Interviewer: What is the starting design, and how does it sit on its target, a (S)-ureidoglycine aminohydrolase cupin domain-containing protein from Microbacterium?

The target sequence is: MTAPVRPVHLPGPAALPLGPATVRADALTEGFREAEREDHLDLLNGLEVGVWEGTAGRFPARRDGYSEVCQILGGRATLHTDGGEPVELRAGDTIVMPTGWSGRWELHEPLRKLYVIVHDRRSPRGESSEVP

The starting minibinder, 87 residues long, is: PSYVDFLFGGREEVNAYALRFLLILLFEKFYTEEELYEIQDFIKEYFEENGIGSSALLTKEDFVKVARLVVKEFPTVNAEDVEYYLQ

Predicted complex (target, then binder):
Amino acid sequence: MTAPVRPVHLPGPAALPLGPATVRADALTEGFREAEREDHLDLLNGLEVGVWEGTAGRFPARRDGYSEVCQILGGRATLHTDGGEPVELRAGDTIVMPTGWSGRWELHEPLRKLYVIVHDRRSPRGESSEVP
Amino acid sequence: PSYVDFLFGGREEVNAYALRFLLILLFEKFYTEEELYEIQDFIKEYFEENGIGSSALLTKEDFVKVARLVVKEFPTVNAEDVEYYLQ
Repeated sequence: MTAPVRPVHLPGPAALPLGPATVRADALTEGFREAEREDHLDLLNGLEVGVWEGTAGRFPARRDGYSEVCQILGGRATLHTDGGEPVELRAGDTIVMPTGWSGRWELHEPLRKLYVIVHDRRSPRGESSEVP
Repeated sequence: PSYVDFLFGGREEVNAYALRFLLILLFEKFYTEEELYEIQDFIKEYFEENGIGSSALLTKEDFVKVARLVVKEFPTVNAEDVEYYLQ
């Protein structure tokens, strides 16, 4: 008998403790700090779930081969899409950054988000499971 | 174009967060699931030891370098096949 597959529970993610805060090297604001916790990692399915927090500031971001669903748990931000219109975000909002998205975050105050990341798993052209 | 070119999808650089998963896509062809989680930890430790934050931009040369370090740390009967994919 194998052990049952069990859910991963994030009780009260707005208050969960995070790992150590570190300075983000590519931030556009001096001394911008971020922290996170990884609550679920499924390498074979390319799924990652966790909580992230950043201080007030701006930083560039891009989703190279992955998409991200973010639920804003606290704080306010403007999400700037390269070549597109900005989106204002506040606690309670959900935003999806699809694969290939590029832009920057502007956090107006400390911001915490739940994130769900789905990595692209498309095989190189010519692998057997693809049909013409 | 090489397999590494395909993984990068026309990009010259990807952030370290993305590069880690691209390495997993390569290695899932040759390693067990249990080994992949160990490889994941090794890559994260390598990045930490070298001051490579998750947002750092890394090249195809960096990908190949780290992949070869993984094969050295985690020997496999498939090492020649891995090297073929890195060419």

Designer: All the structures and binding effects here are computed, not measured. The binder's second helix supplies much of the interface: its Y17 and R20 meet target E48, while its F21, L25 and E28 meet target R121. On the third helix, Y37 and Q40 rest against target L41 and L43. Binder loops reach target D26, D64 and Y66.

Interviewer: The first candidate combines I24R and S55Y. Does predicted binding go up, go down or stay flat?

Designer: Down, by a lot. On the second helix, R24 keeps isoleucine's contact with target L43 and hydrogen-bonds to the backbone of L43 and L44. Binder loop residue 55 trades a hydrogen bond to target D26 for packing against target R24, E34 and W52. The whole binder shifts, and neither substitution can be blamed alone. The starting design remains our template, the best so far.

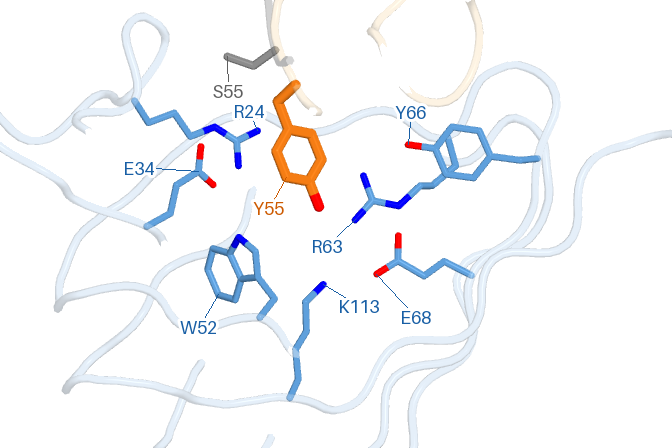
S55Y near target R24, E34 and W52, with the old side chain gray, the new one orange and target residues blue. Each close-up shows one of several predicted models, with close polar atoms joined by dashes; a bond that most other predictions lack is treated as absent in the text.

Interviewer: Is the N15D candidate predicted to be a poorer binder than the template?

Designer: Yes, a poorer binder. This loop residue keeps its hydrogen bond to target Y66, while binder V14 loses contact with target D64. An added negative charge near D64 may be unwelcome, though the contacts don't establish that.

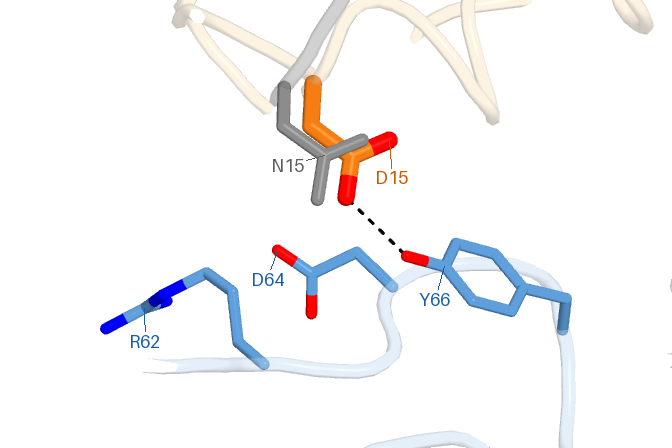
N15D with target R62, D64 and Y66.

Interviewer: With Y17R, does the modelled binder still hold on as well as before?

Designer: Yes, and even better. Tyrosine hydrogen-bonds to target E48, whereas arginine forms salt bridges with both E36 and E48 and still lies against target Y66 and I117. A long, positively charged side chain seems to suit this acidic patch with its nonpolar neighbours. Y17R joins the template.

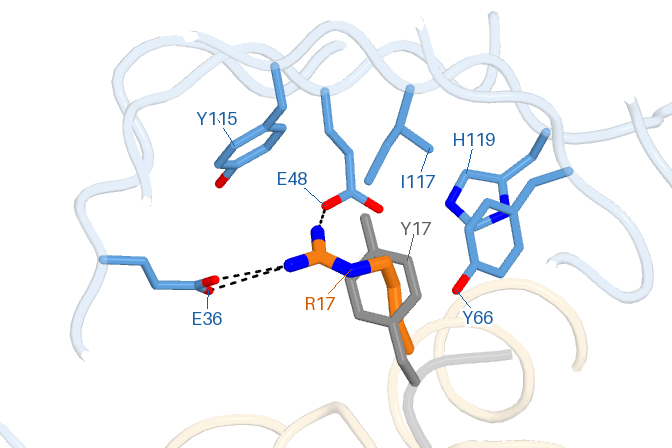
Y17R among target E36, E48, Y66 and I117.

Interviewer: Up, down or flat: what is the prediction for Y3L?

Designer: Flat. On the first helix, tyrosine rests against target V131, while leucine only grazes target R125. The V131 contact appears to contribute little, and the template keeps Y3.

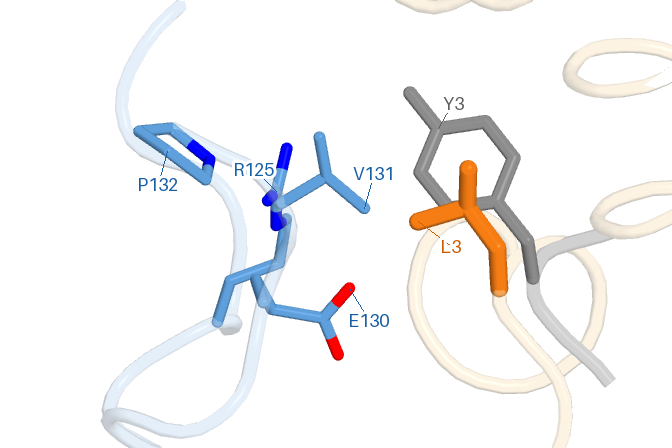
Y3L with target R125 and V131.

Interviewer: Should we expect a poorer binder from R17K together with E33P?

Designer: Yes, a far poorer one. Lysine retains the salt bridges to target E36 and E48 but loses packing against E48 and Y66. On the third helix, P33 gives up glutamate's contact with target L44, and proline can also disturb a helical backbone. Either substitution could be responsible, and neither is kept.

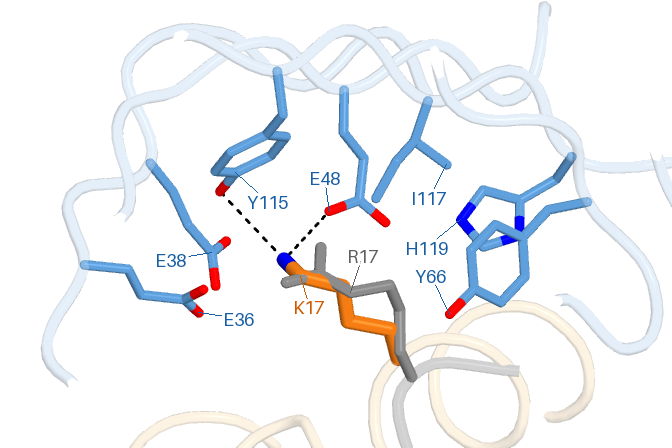
R17K among target E36, E48, Y66 and I117.

Interviewer: Is the E28Y candidate predicted to hold on as well as the template?

Designer: No, it holds on much less well. Glutamate on the second helix forms a salt bridge with target R121; tyrosine loses it and merely brushes target R125. Since this substitution stands alone, it suggests that the charge pair matters. E28 stays.

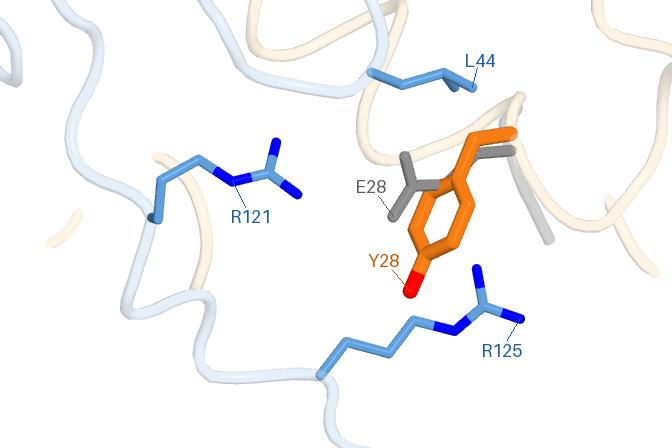
E28Y with target L44, R121 and R125.

Interviewer: Which way does R17E move computed binding?

Designer: Down. Reversing the charge removes the salt bridges to target E36 and E48 and puts an acid beside E48. A new hydrogen bond to target H119 apparently cannot make up for the lost attraction and likely repulsion, so R17 stays.

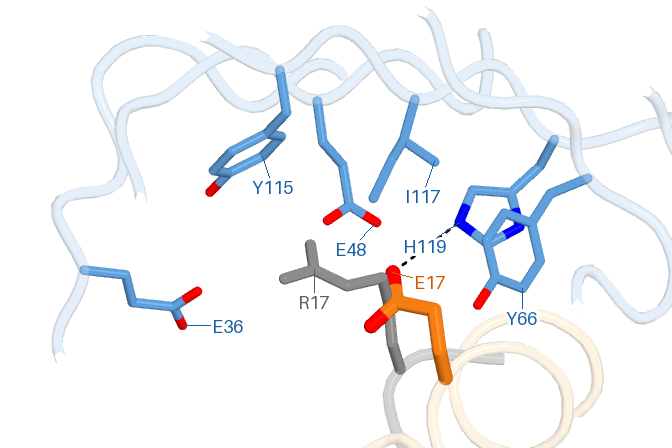
R17E among target E36, E48, Y66 and H119.

Interviewer: Does pairing E28S with S55N make a poorer binder in the predictions?

Designer: Yes, much poorer. Serine at 28 loses the salt bridge to target R121 and hardly reaches target L44. Binder residue 55 switches its hydrogen bond from target D26 to R24. The drop fits the earlier loss of E28, although N55 may share the blame.

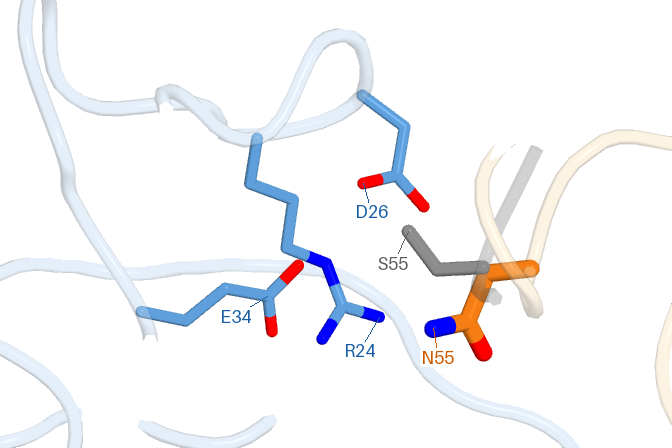
S55N with target R24, D26 and E34.

Interviewer: Does the A56I candidate keep the template's predicted grip?

Designer: Yes, and improves on it. Alanine in this loop has no lasting contact with the target, while isoleucine lightly touches target A25 and D26. Binder N15 also gains a hydrogen bond to the backbone of target R62. The larger, branched side chain may fill space or steady the loop, but such light contact is an incomplete explanation. A56I is carried forward with Y17R.

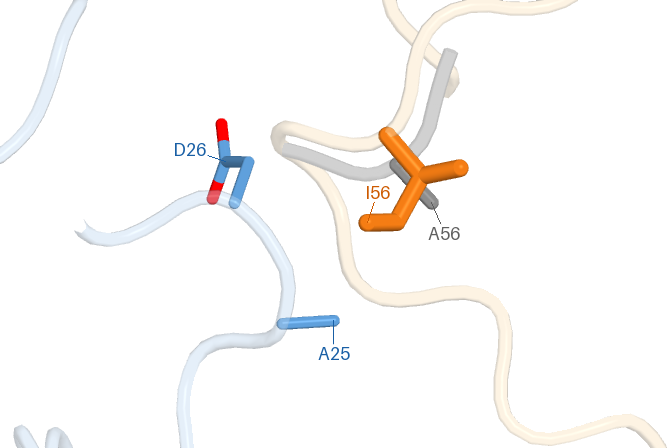
A56I beside target A25 and D26.

Interviewer: For K44R, is predicted binding up, down or flat?

Designer: Flat. Both lysine and arginine reach from the third helix to form a salt bridge with target E38, so either positive group seems to serve. The template keeps K44.

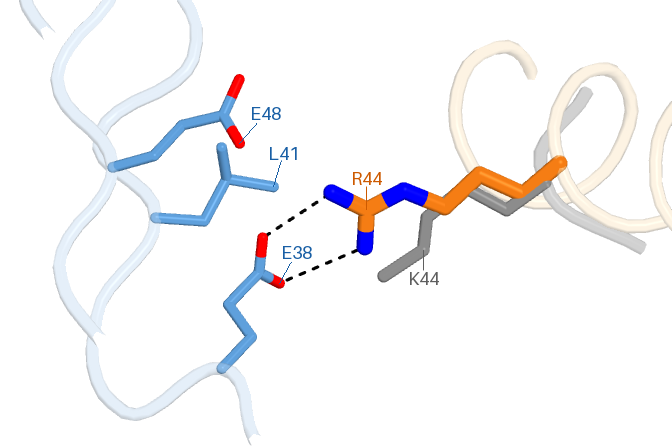
K44R with target E38, L41 and E48.

Interviewer: Is a candidate with S55D and I56W expected to bind more poorly?

Designer: Yes, more poorly. Binder S55 hydrogen-bonds to target R24 and D26 in this template; aspartate instead forms salt bridges with target R24 and R63. Tryptophan lies against target A25, which isoleucine only skims. These contacts look attractive and don't explain the loss. An acid near target D26 or excess bulk in the loop might be costly.

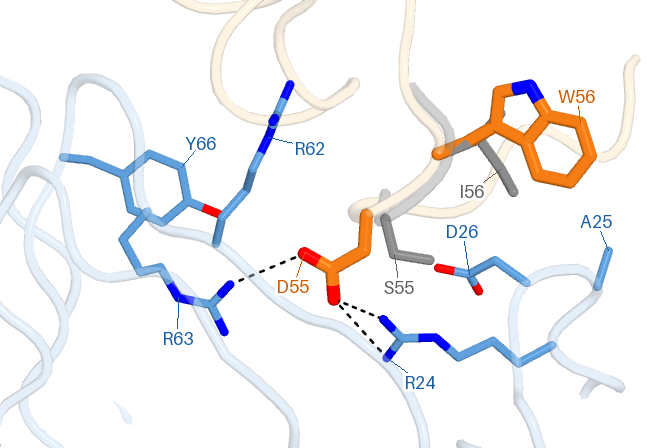
S55D and I56W with target R24, A25, D26 and R63.

Interviewer: With R17W and Q40W, does the modelled binder hold on as well?

Designer: No, less well. W17 hydrogen-bonds to target E48 but cannot make arginine's salt bridges. W40 keeps glutamine's contacts with target L41 and L43 and adds E48. Binder R20 also loses its bridge to E48, and binder K44 switches from target E38 to E36. Poorer charge pairing is a plausible cause, though the two substitutions can't be separated.

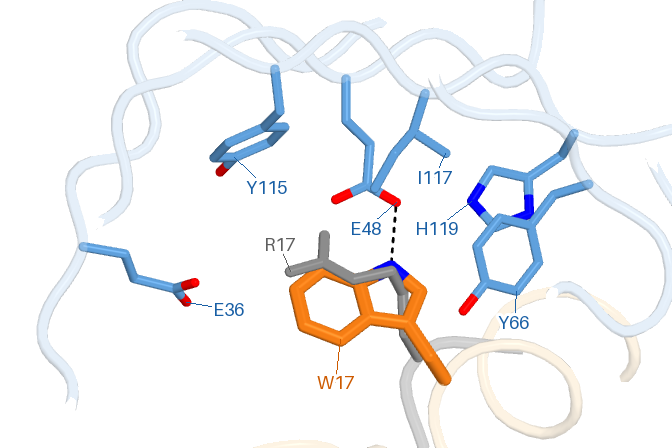
R17W among target E36, E48, Y66 and I117.

Interviewer: Does F6Y send computed binding up or down, or leave it flat?

Designer: It leaves it flat. Either ring on the first helix sits against target S123, and the added hydroxyl brings no evident benefit. F6 stays.

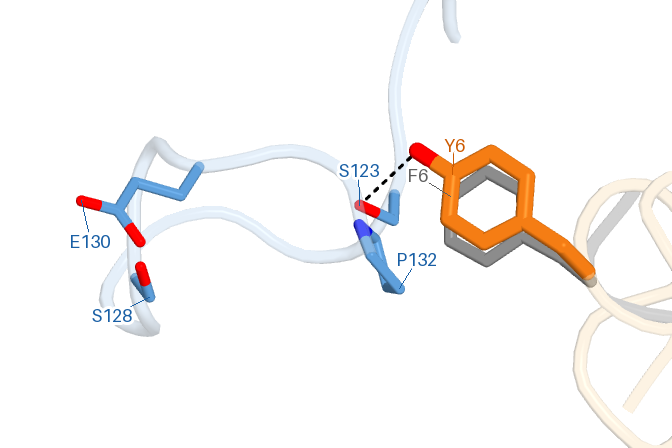
F6Y with target S123, S128, E130 and P132.

Interviewer: Is N15L predicted to give a poorer binder?

Designer: No, an equivalent one. Leucine replaces hydrogen bonds to target Y66 and the R62 backbone with packing against Y66. Elsewhere, binder Y37 loses its hydrogen bonds to the target backbone, while binder R20, F21 and I24 gain contacts. The changes may offset one another, and the template keeps N15.

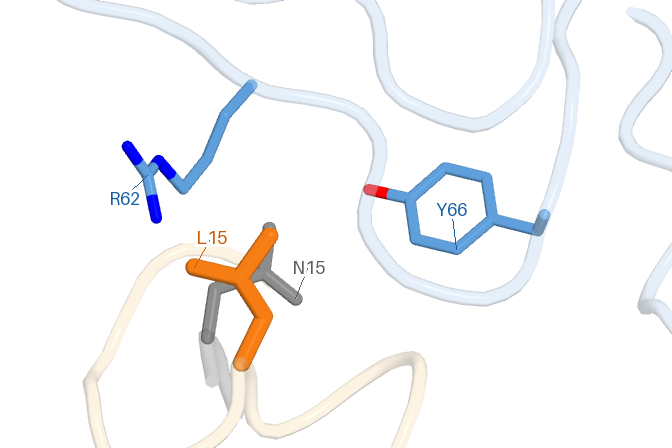
N15L beside target R62 and Y66.

Interviewer: Should the F6L candidate hold on as well as the template?

Designer: Yes, just as well, by prediction. Leucine gives up the ring's contact with target S123 and only grazes P124. An aromatic side chain therefore seems optional here, but with no gain the template is unchanged.

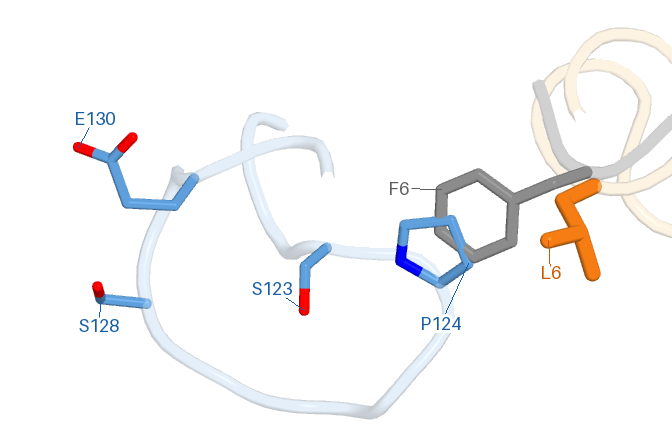
F6L with target S123 and P124.

Interviewer: Take L25E with Q40S. Up, down or flat in the predictions?

Designer: Up. Leucine on the second helix scarcely reaches target D120 and R121. Glutamate forms a salt bridge with R121 and hydrogen-bonds to the backbone of target R122 and S123, and binder F6 and L7 also engage R122. The smaller S40 keeps contact with target L43 but loses L41. An acid suits this basic loop, making E25 the likelier contributor, though it isn't tested alone. Both substitutions enter the template.

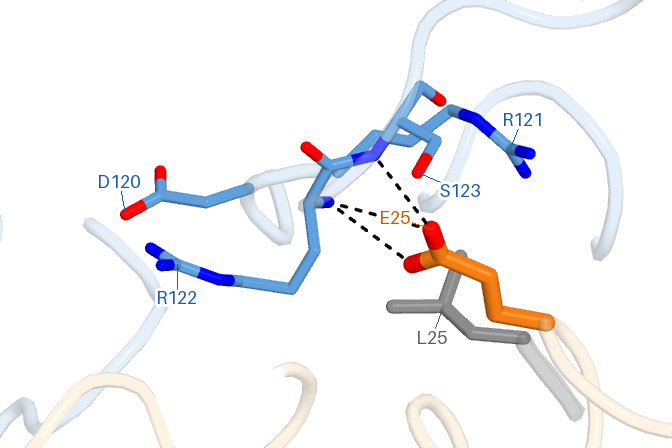
L25E with target D120, R121, R122 and S123.

Interviewer: Is the candidate with Y37R and L57H a poorer binder, as modelled?

Designer: No, it is about equal. R37 loses tyrosine's packing and hydrogen bonds to the backbone at target L41 and L43, leaving a faint touch on L43. In the binder loop, H57 keeps leucine's contact with target R62 and adds a hydrogen bond. Binder R20 and E25 also lose their salt bridges, so the contacts don't readily explain the tie. Neither substitution is kept.

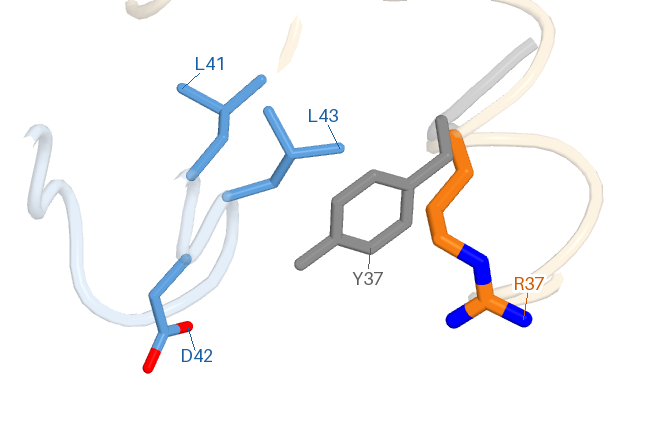
Y37R beside target L41, D42 and L43.

Interviewer: Does Y84R leave the predicted hold as good as before?

Designer: Yes, just as good. This fifth-helix position lies at the fringe of the interface, where tyrosine brushes target E130 and arginine brushes target P132. Neither seems to contribute much, and Y84 stays.

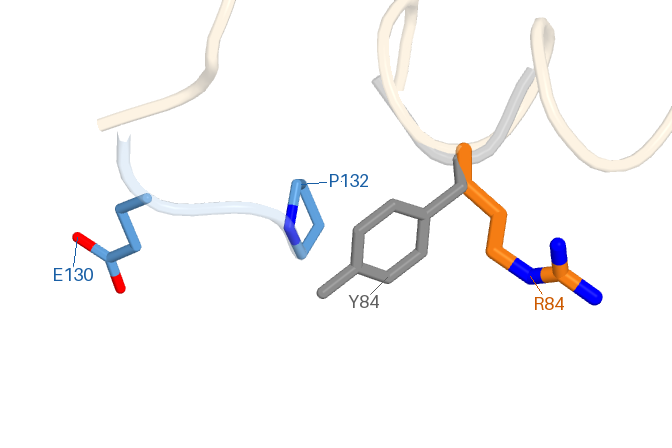
Y84R with target E130 and P132.

Interviewer: How do R17Y and E25L together affect predicted binding?

Designer: It goes down sharply. Both restore starting residues. Y17 offers hydrogen bonds to target E48 and H119 in place of salt bridges to E36 and E48. L25 loses the bridge to target R121 and the hydrogen bonds to the R122 and S123 backbone. This supports the value of the two charged residues together, without dividing the credit. The template stands.

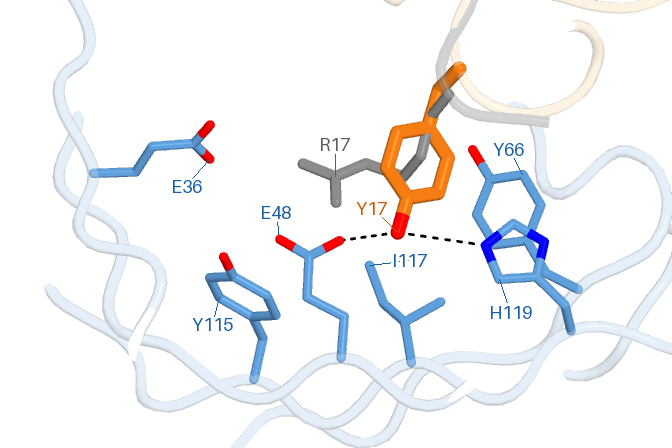
R17Y among target E36, E48, Y66 and H119.

Interviewer: Which design comes out best overall?

Designer: The template carrying Y17R, L25E, Q40S and A56I. It is predicted to bind far better than the start, with a confidently modelled interface.

Its sequence is: PSYVDFLFGGREEVNARALRFLLIELFEKFYTEEELYEISDFIKEYFEENGIGSSILLTKEDFVKVARLVVKEFPTVNAEDVEYYLQ

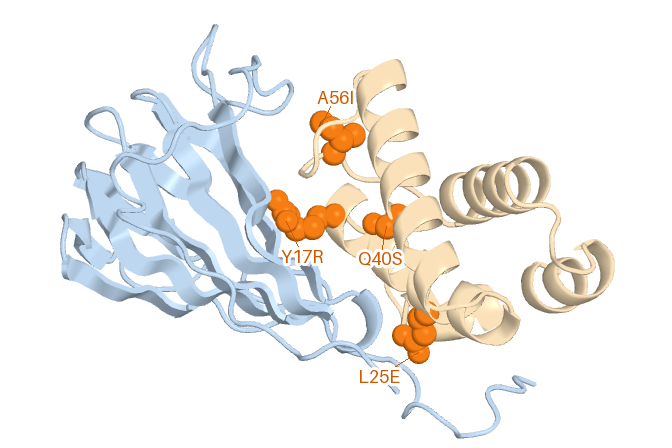
The final complex, with the target pale blue, the binder pale orange and the side chains that differ from the start as orange spheres.

Interviewer: What does this target want from a binder?

Designer: The predictions favor a helix that matches two oppositely charged patches. Arginine at binder position 17, supported by R20, meets the acidic patch of target E36 and E48. Glutamate at 28, and probably at 25, suits the basic loop around target R121. Binder F21, I24 and Y37 supply nonpolar contact around target L43, although Y37 can be replaced when L57H accompanies it. Near target D26, the favored binder loop has serine at 55 and isoleucine at 56.

The predictions disfavor an acid at binder position 15 or 17 and the loss of E28. Candidates with lysine or tryptophan at 17, arginine at 24, proline at 33, tryptophan at 40 or 56, or a replacement for S55 also fare worse, but those warnings come only from paired substitutions. Positions 3, 6, 44 and 84 tolerate the alternatives tried, with no predicted gain.